# Fitting a minibinder to a phosphopeptide-binding protein

A lone phenylalanine sits on a loop in a site otherwise rich in arginine and leucine. That site belongs to the target, a phosphopeptide-binding protein from Cyanobacteriota.

The target sequence, possibly a single domain: MMDGFGLDPIPRRQRLLPETTHLVVLNGPQKNRLFPLTQMRSLVGRNDPPHCRVDIDLNDCELSNPPMVSRRHALLQWQDGSLQIRDLGSRNGTFINEKKLDVPPNQKFSEPVALEIGSRIRLGNIQLEVINRE

The starting minibinder, 65 residues long: SKALQEYFDVFDKFDEKSKDMEKTDAKYDKPQNYLILGIELSNNPELLEEAAEQMKKDYKKLFGQ

In silico complex, binder last:
């Protein structure tokens, strides 16, 4: 049975699959906006054309001026069947369930942290949640 | 690691020079590609050294010496 064709009355366990996983914005002027996570890698931050383009642009989600999100703030990756996030040396940090990702002094980015449905991500003042959108 | 630090030193120079590019120029995608590549190769010093050499060649091609 292919579940994408509306023929599935069977309850589905909550797993992270790229096809249905999204980030939802929880606060600010773009509250409830959805970002699909269908790409193998998604660079998260603020577009600054022509110098920087990201896959998930949080410019319109900022709560204050000056912006709190770095241009290249975080990287989301699908690896080994899990969704993982790294901080890329952002000015104001990346927090997962309010725990700050550590970027050691001798590194340019954090180690990856796996995300689950319901994981809360904070970049600067912007709060996001990993959800499954069926 | 020393290889990772040297890679990102080259990257920083490449990225800074890329800011001189005109707005619609597709060249600005190359710094993003090298950033991600450096992250993906972070635990492989030999490949990082090879990638840094390729980045230097791209720099010369795009911006001169």

All structures and binding changes here are computed predictions, not measurements. Each step makes replacements in the reference, meaning the best design so far, and is compared with it.

## Step 1

Is F11W/D20N/Q32K good or bad for binding?

Neither, by prediction, so the reference stays. Binder K32 keeps glutamine's contact with target L43 and adds a salt bridge to D55. The larger W11 leans more fully on target R72, while position 20 stays off the interface. Binder D12 loses its bridge to target K108, perhaps offsetting these gains.

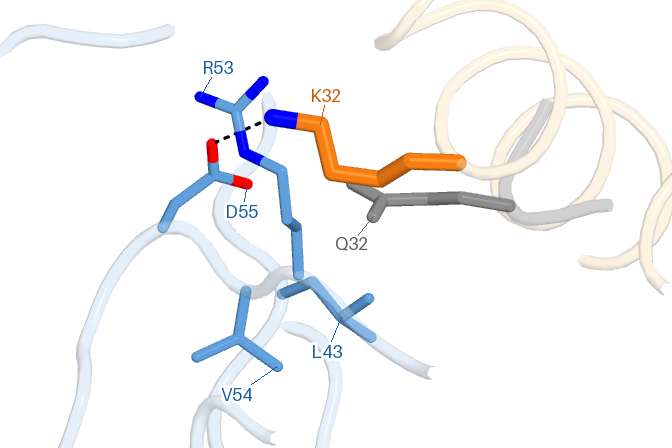
Q32K near target L43 and D55, with the old side chain gray, the new one orange and target residues blue. In every panel, a dashed line is a polar contact in that particular model; some don't hold up in repeat predictions, and the text doesn't count them.

## Step 2

If only improved binding will do, does F8P/K19N qualify?

It doesn't; predicted binding falls sharply, with no reliable pose. Binder F8 loses the ring that rests on target K108 and F109, and proline probably disrupts the first helix. K19N removes a positive charge near target R71, but also alters the side chain touching H51.

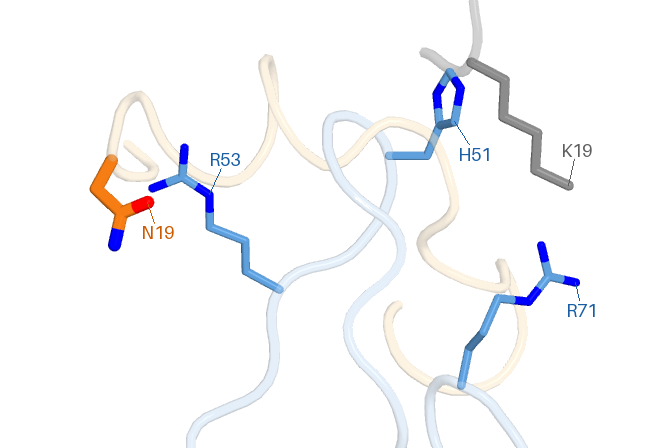
K19N laid onto the reference pose, near target H51, R53 and R71.

## Step 3

Does F8K/I39M/E40D enhance affinity over the reference?

No, predicted affinity is greatly diminished, and the binder cannot be placed with confidence. K8 would bring like charge toward target K108, M39 reshapes the contact with target L75, R86 and F109, and D40 may be too short to bridge to target R41. Any could contribute.

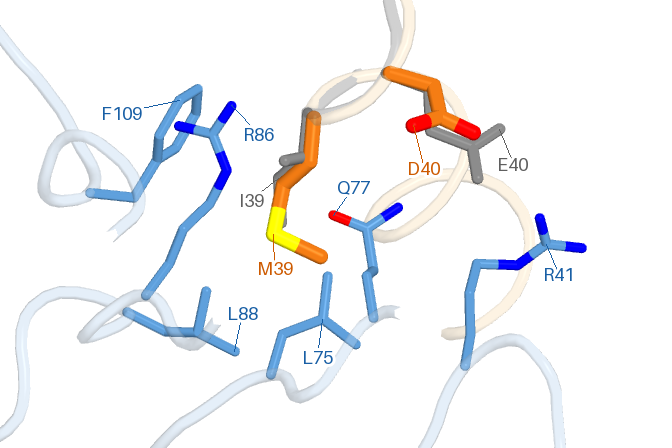
E40D and I39M laid onto the reference pose, near target R41, L75, R86 and F109.

## Step 4

Does D20N/P31A/Q32K affect binding?

It seems to: predicted binding improves, and this becomes the reference. Binder K32 bridges to target D55 and hydrogen-bonds to the R41 backbone. Binder D25 and K27 engage target R53 and P50, though some contacts go, including binder D12's bridge.

A31, like the proline, only grazes target R72. Since D20N/Q32K brings no gain in step 1, alanine may help by steadying the second helix, but it is never tested alone.

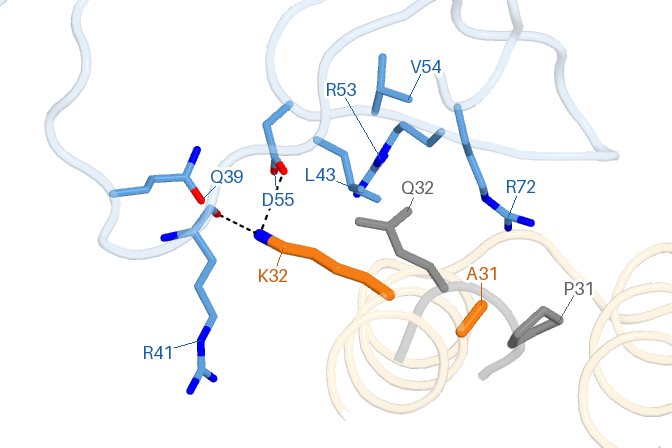
Q32K and P31A with target R41, L43, D55 and R72.

## Step 5

Is F11W/S18T tolerated without loss of affinity?

Yes, modelled affinity is about unchanged, and the reference stands. Binder W11 only brushes target R72, as phenylalanine does, and T18 just reaches target R53. The pose shifts, giving binder K19 new partners but breaking the bridge from binder D15 to target R72.

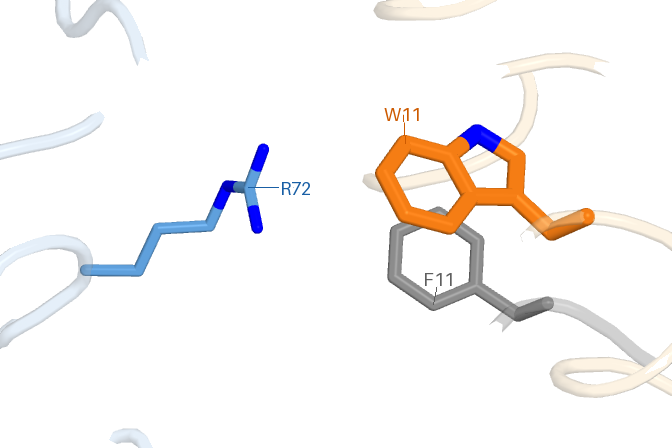
F11W beside target R72.

## Step 6

Good or bad for binding: K19L/K32W/I36F?

Very bad, in a prediction that yields no dependable pose. The new side chains cannot reproduce binder K19's hydrogen bond to target H51 or K32's salt bridge to target D55. Phenylalanine may also crowd the spot where binder I36 meets target R41 and L75.

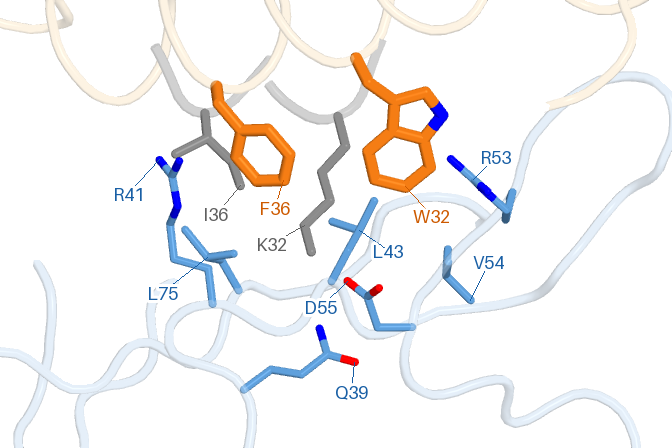
K32W and I36F with target R41, L43, D55 and L75.

## Step 7

On a budget that covers only improvements, does K13E/K30F qualify?

It qualifies; predicted binding rises greatly, and both replacements carry forward. Neither position steadily touches the target before or after, so direct contacts don't explain the gain, although binder K19 adds a backbone hydrogen bond with target H51. Shedding positive charge may suit this arginine-rich site.

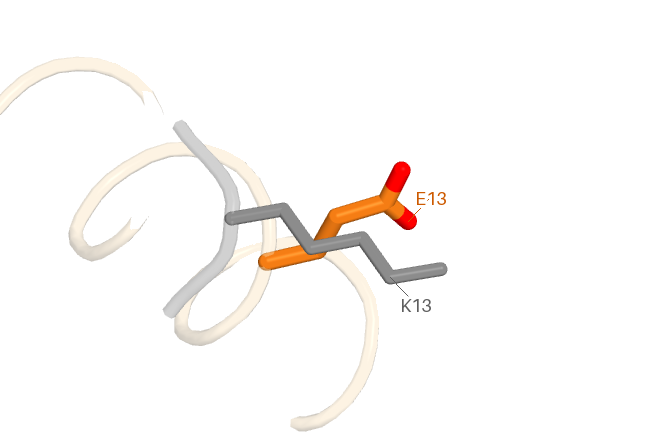
K13E, with no target residue close enough to draw.

## Step 8

Does K23R/D25N/L35V show enhanced affinity?

No, computed affinity is diminished. Binder R23 preserves the contact with target P50, but neutral N25 turns a salt bridge with target R53 into a hydrogen bond. The shorter V35 no longer reaches target L43. Both losses plausibly matter.

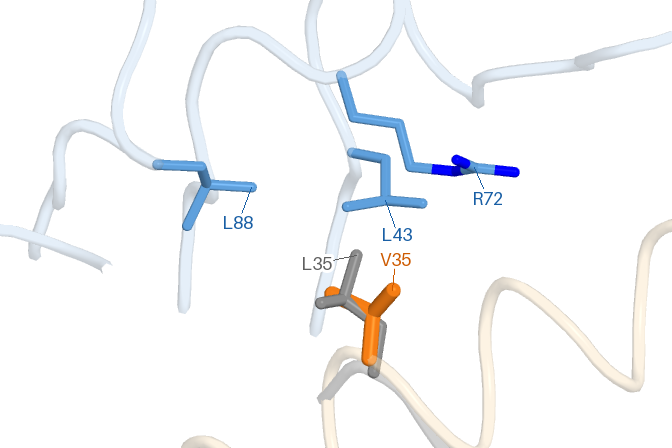
L35V with target L43, R72 and L88.

## Step 9

Does K27F/Y28W/L35N change how well the binder holds the target?

It seems to: predicted binding weakens severely, leaving the pose uncertain. Phenylalanine cannot make binder K27's hydrogen bond to the target P50 backbone. Tryptophan may not fit where binder Y28 lies against target P50, C52 and R53, and N35 would offer a polar group to the target's greasy L43.

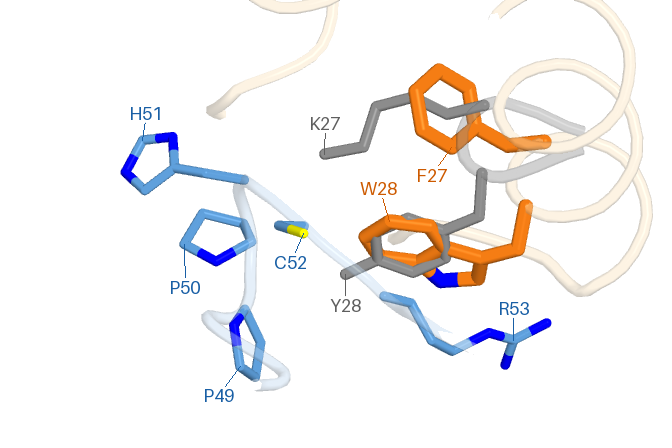
Y28W and K27F with target P50, C52 and R53.

## Step 10

Can the binder tolerate F8D/L35I?

No, much predicted affinity is lost. Binder D8 forms a salt bridge with target K108, and I35 extends its contacts beyond target L43 to R72, L88 and F109. These additions apparently cannot compensate, and the likeliest cost is losing binder F8's ring against target K108 and F109.

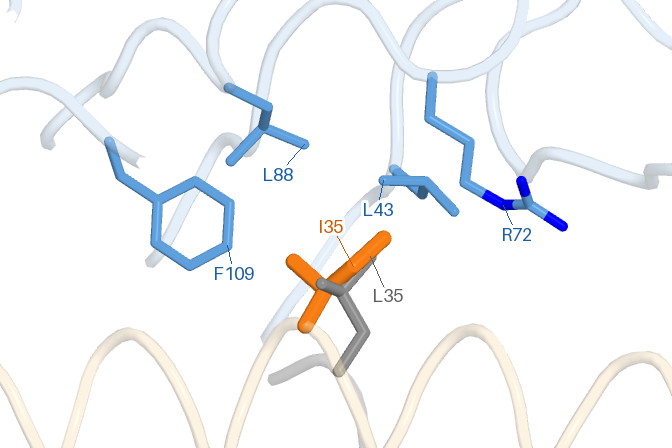
L35I with target L43, R72, L88 and F109.

## Step 11

Is D9K/F11W/K27Q good or bad for binding?

Good, by prediction, and it becomes the reference. Binder W11 lies against target R72, which phenylalanine only skims; a broad aromatic ring suits arginine's flat, charged end. Binder K9 makes no steady contact. Q27 drops the hydrogen bond to the target P50 backbone, but binder K23 takes it up, and binder D15 and K19 form new hydrogen bonds with target H51.

F11W brings no gain in steps 1 and 5, so it cannot take sole credit.

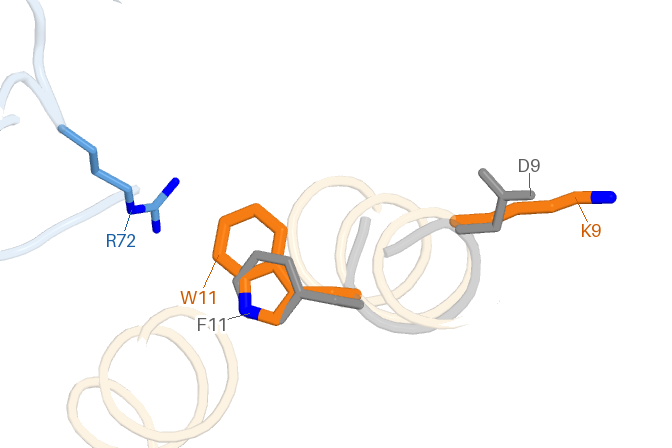
F11W and D9K, with target R72.

## Step 12

Would F8Y/D15Y/Y28D make a shortlist limited to stronger binders?

It wouldn't; predicted binding drops steeply, and no trustworthy pose emerges. Binder Y15 lacks the charge that pairs with target R72, while D28 lacks the ring that covers target P50, C52 and R53. The effect of Y8's added hydroxyl cannot be separated from these.

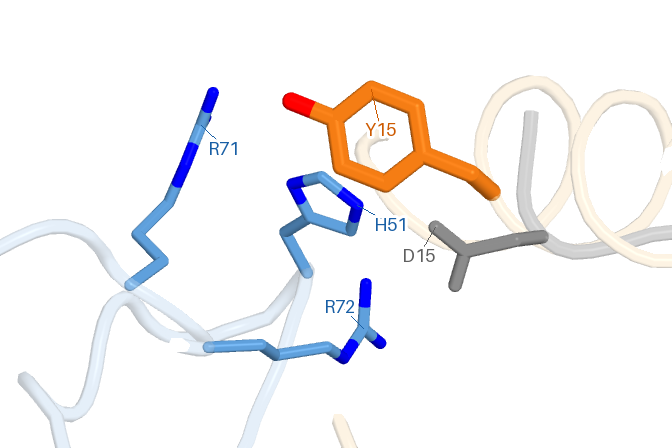
D15Y laid onto the reference pose, near target H51, R71 and R72.

## Step 13

Is affinity enhanced by E22V/K32R/S42F?

No, modelled affinity is much diminished. Locally little looks amiss: binder R32 keeps the bridge to target D55, F42 touches target Q107 as well as F109, and V22 still grazes target P50. However, binder D15, K19 and K23 lose hydrogen bonds to target H51 and P50, which may explain the fall.

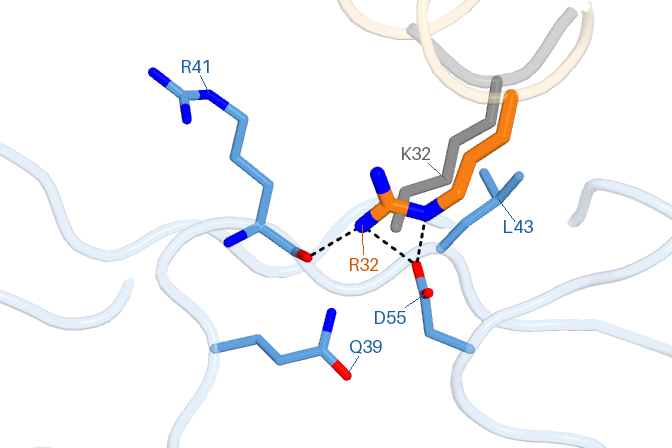
K32R with target R41, L43 and D55.

## Step 14

Does M21E/K23M make a difference to binding?

It seems to: computed binding is far weaker. Position 21 remains marginal, but methionine cannot donate binder K23's hydrogen bond to the target P50 backbone. Binder D15 and K19 again lose bonds to target H51, suggesting that new bonds to target D55 and R41 cannot replace a hold on this loop.

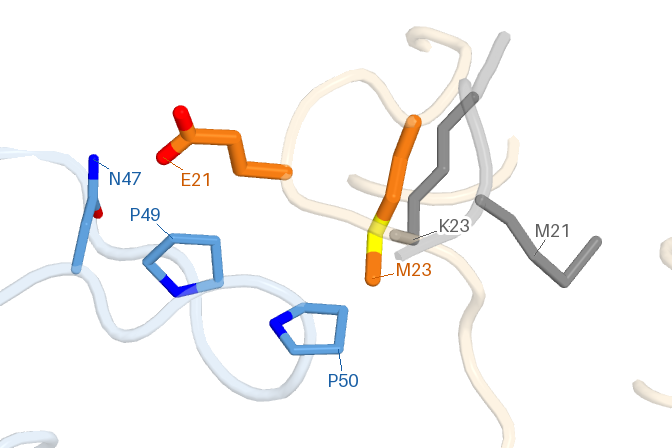
K23M and M21E near target P49 and P50, with the old binder laid onto the new pose.

## Step 15

Is M21K/A26K/S42K tolerated?

Yes, with predicted affinity about level, so the reference stays. Binder K42 retains the contact with target F109 and bridges to E111, while binder K21 and K26 hardly engage. Binder F8 and D12 let go of target K108, possibly cancelling the benefit.

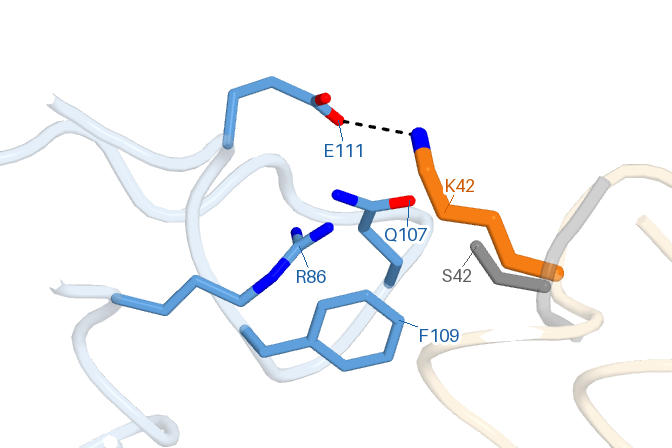
S42K with target F109 and E111.

## Step 16

Good or bad for binding: L4F/Y28F/K32Y?

Bad, according to the prediction. Binder F4 reaches target K108 as well as F109, and F28 keeps tyrosine's partners. Binder Y32 trades the salt bridge with target D55 for a hydrogen bond, a plausible cost, and binder S42 slips off target F109.

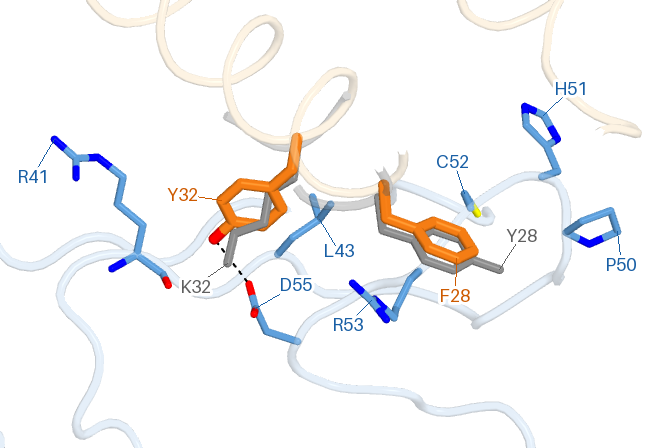
Y28F and K32Y with target L43, P50, R53 and D55.

## Step 17

Does L4K/S42E qualify as an improvement?

It doesn't; predicted binding is flat, and the reference stays. Both positions leave target F109: binder K4 hydrogen-bonds to target Q107, and E42 bridges to target R86 while approaching the like-charged E111. Binder L35 picks up contact with F109, and the exchanges appear to balance.

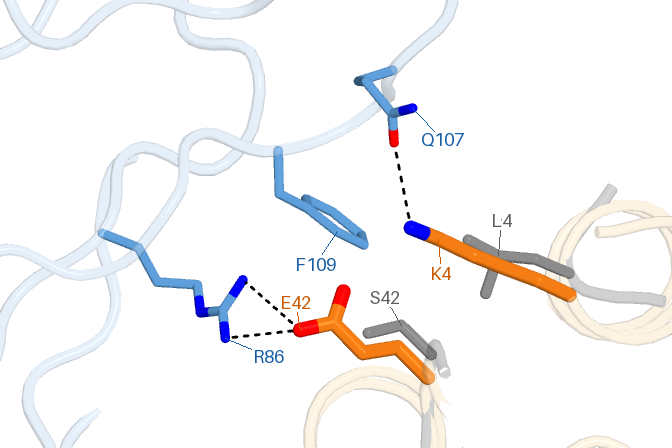
S42E and L4K with target R86, Q107 and F109.

## Which design comes out best?

The step 11 design does, carrying D9K/F11W/K13E/D20N/K27Q/K30F/P31A/Q32K. It is predicted to bind far better than the start, with a confidently modelled interface.

Its sequence: SKALQEYFKVWDEFDEKSKNMEKTDAQYDFAKNYLILGIELSNNPELLEEAAEQMKKDYKKLFGQ

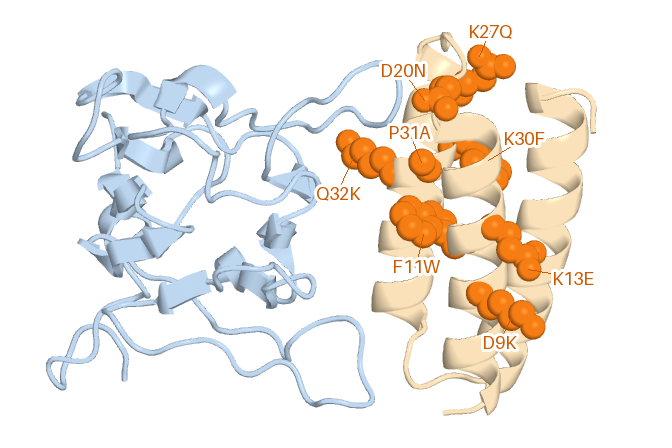
The final complex, target pale blue and binder pale orange, with side chains that differ from the start as orange spheres.

## What does this target want from a binder?

The predictions favor aromatic rings at binder position 8, against target K108 and F109, at 11, against R72, and at 28, against P50, C52 and R53. Aliphatic side chains suit positions 35, 36 and 39, near the target's L43 and L75.

Around these, they favor acidic binder residues facing basic target residues: D12 with K108, D15 with R72, D25 and D29 with R53, and E40 with R41. Binder K32 complements target D55, and binder K19 and K23 hold the target's P50 and H51 loop through hydrogen bonds. Positions 4 and 42 can accept charged residues.

Because replacements come in groups, these preferences remain inferences. The predictions disfavor removing the rings at 8 and 28, neutralizing the salt bridges at 15, 25 and 32, and loosening the hold on target P50 and H51, even when new contacts appear elsewhere.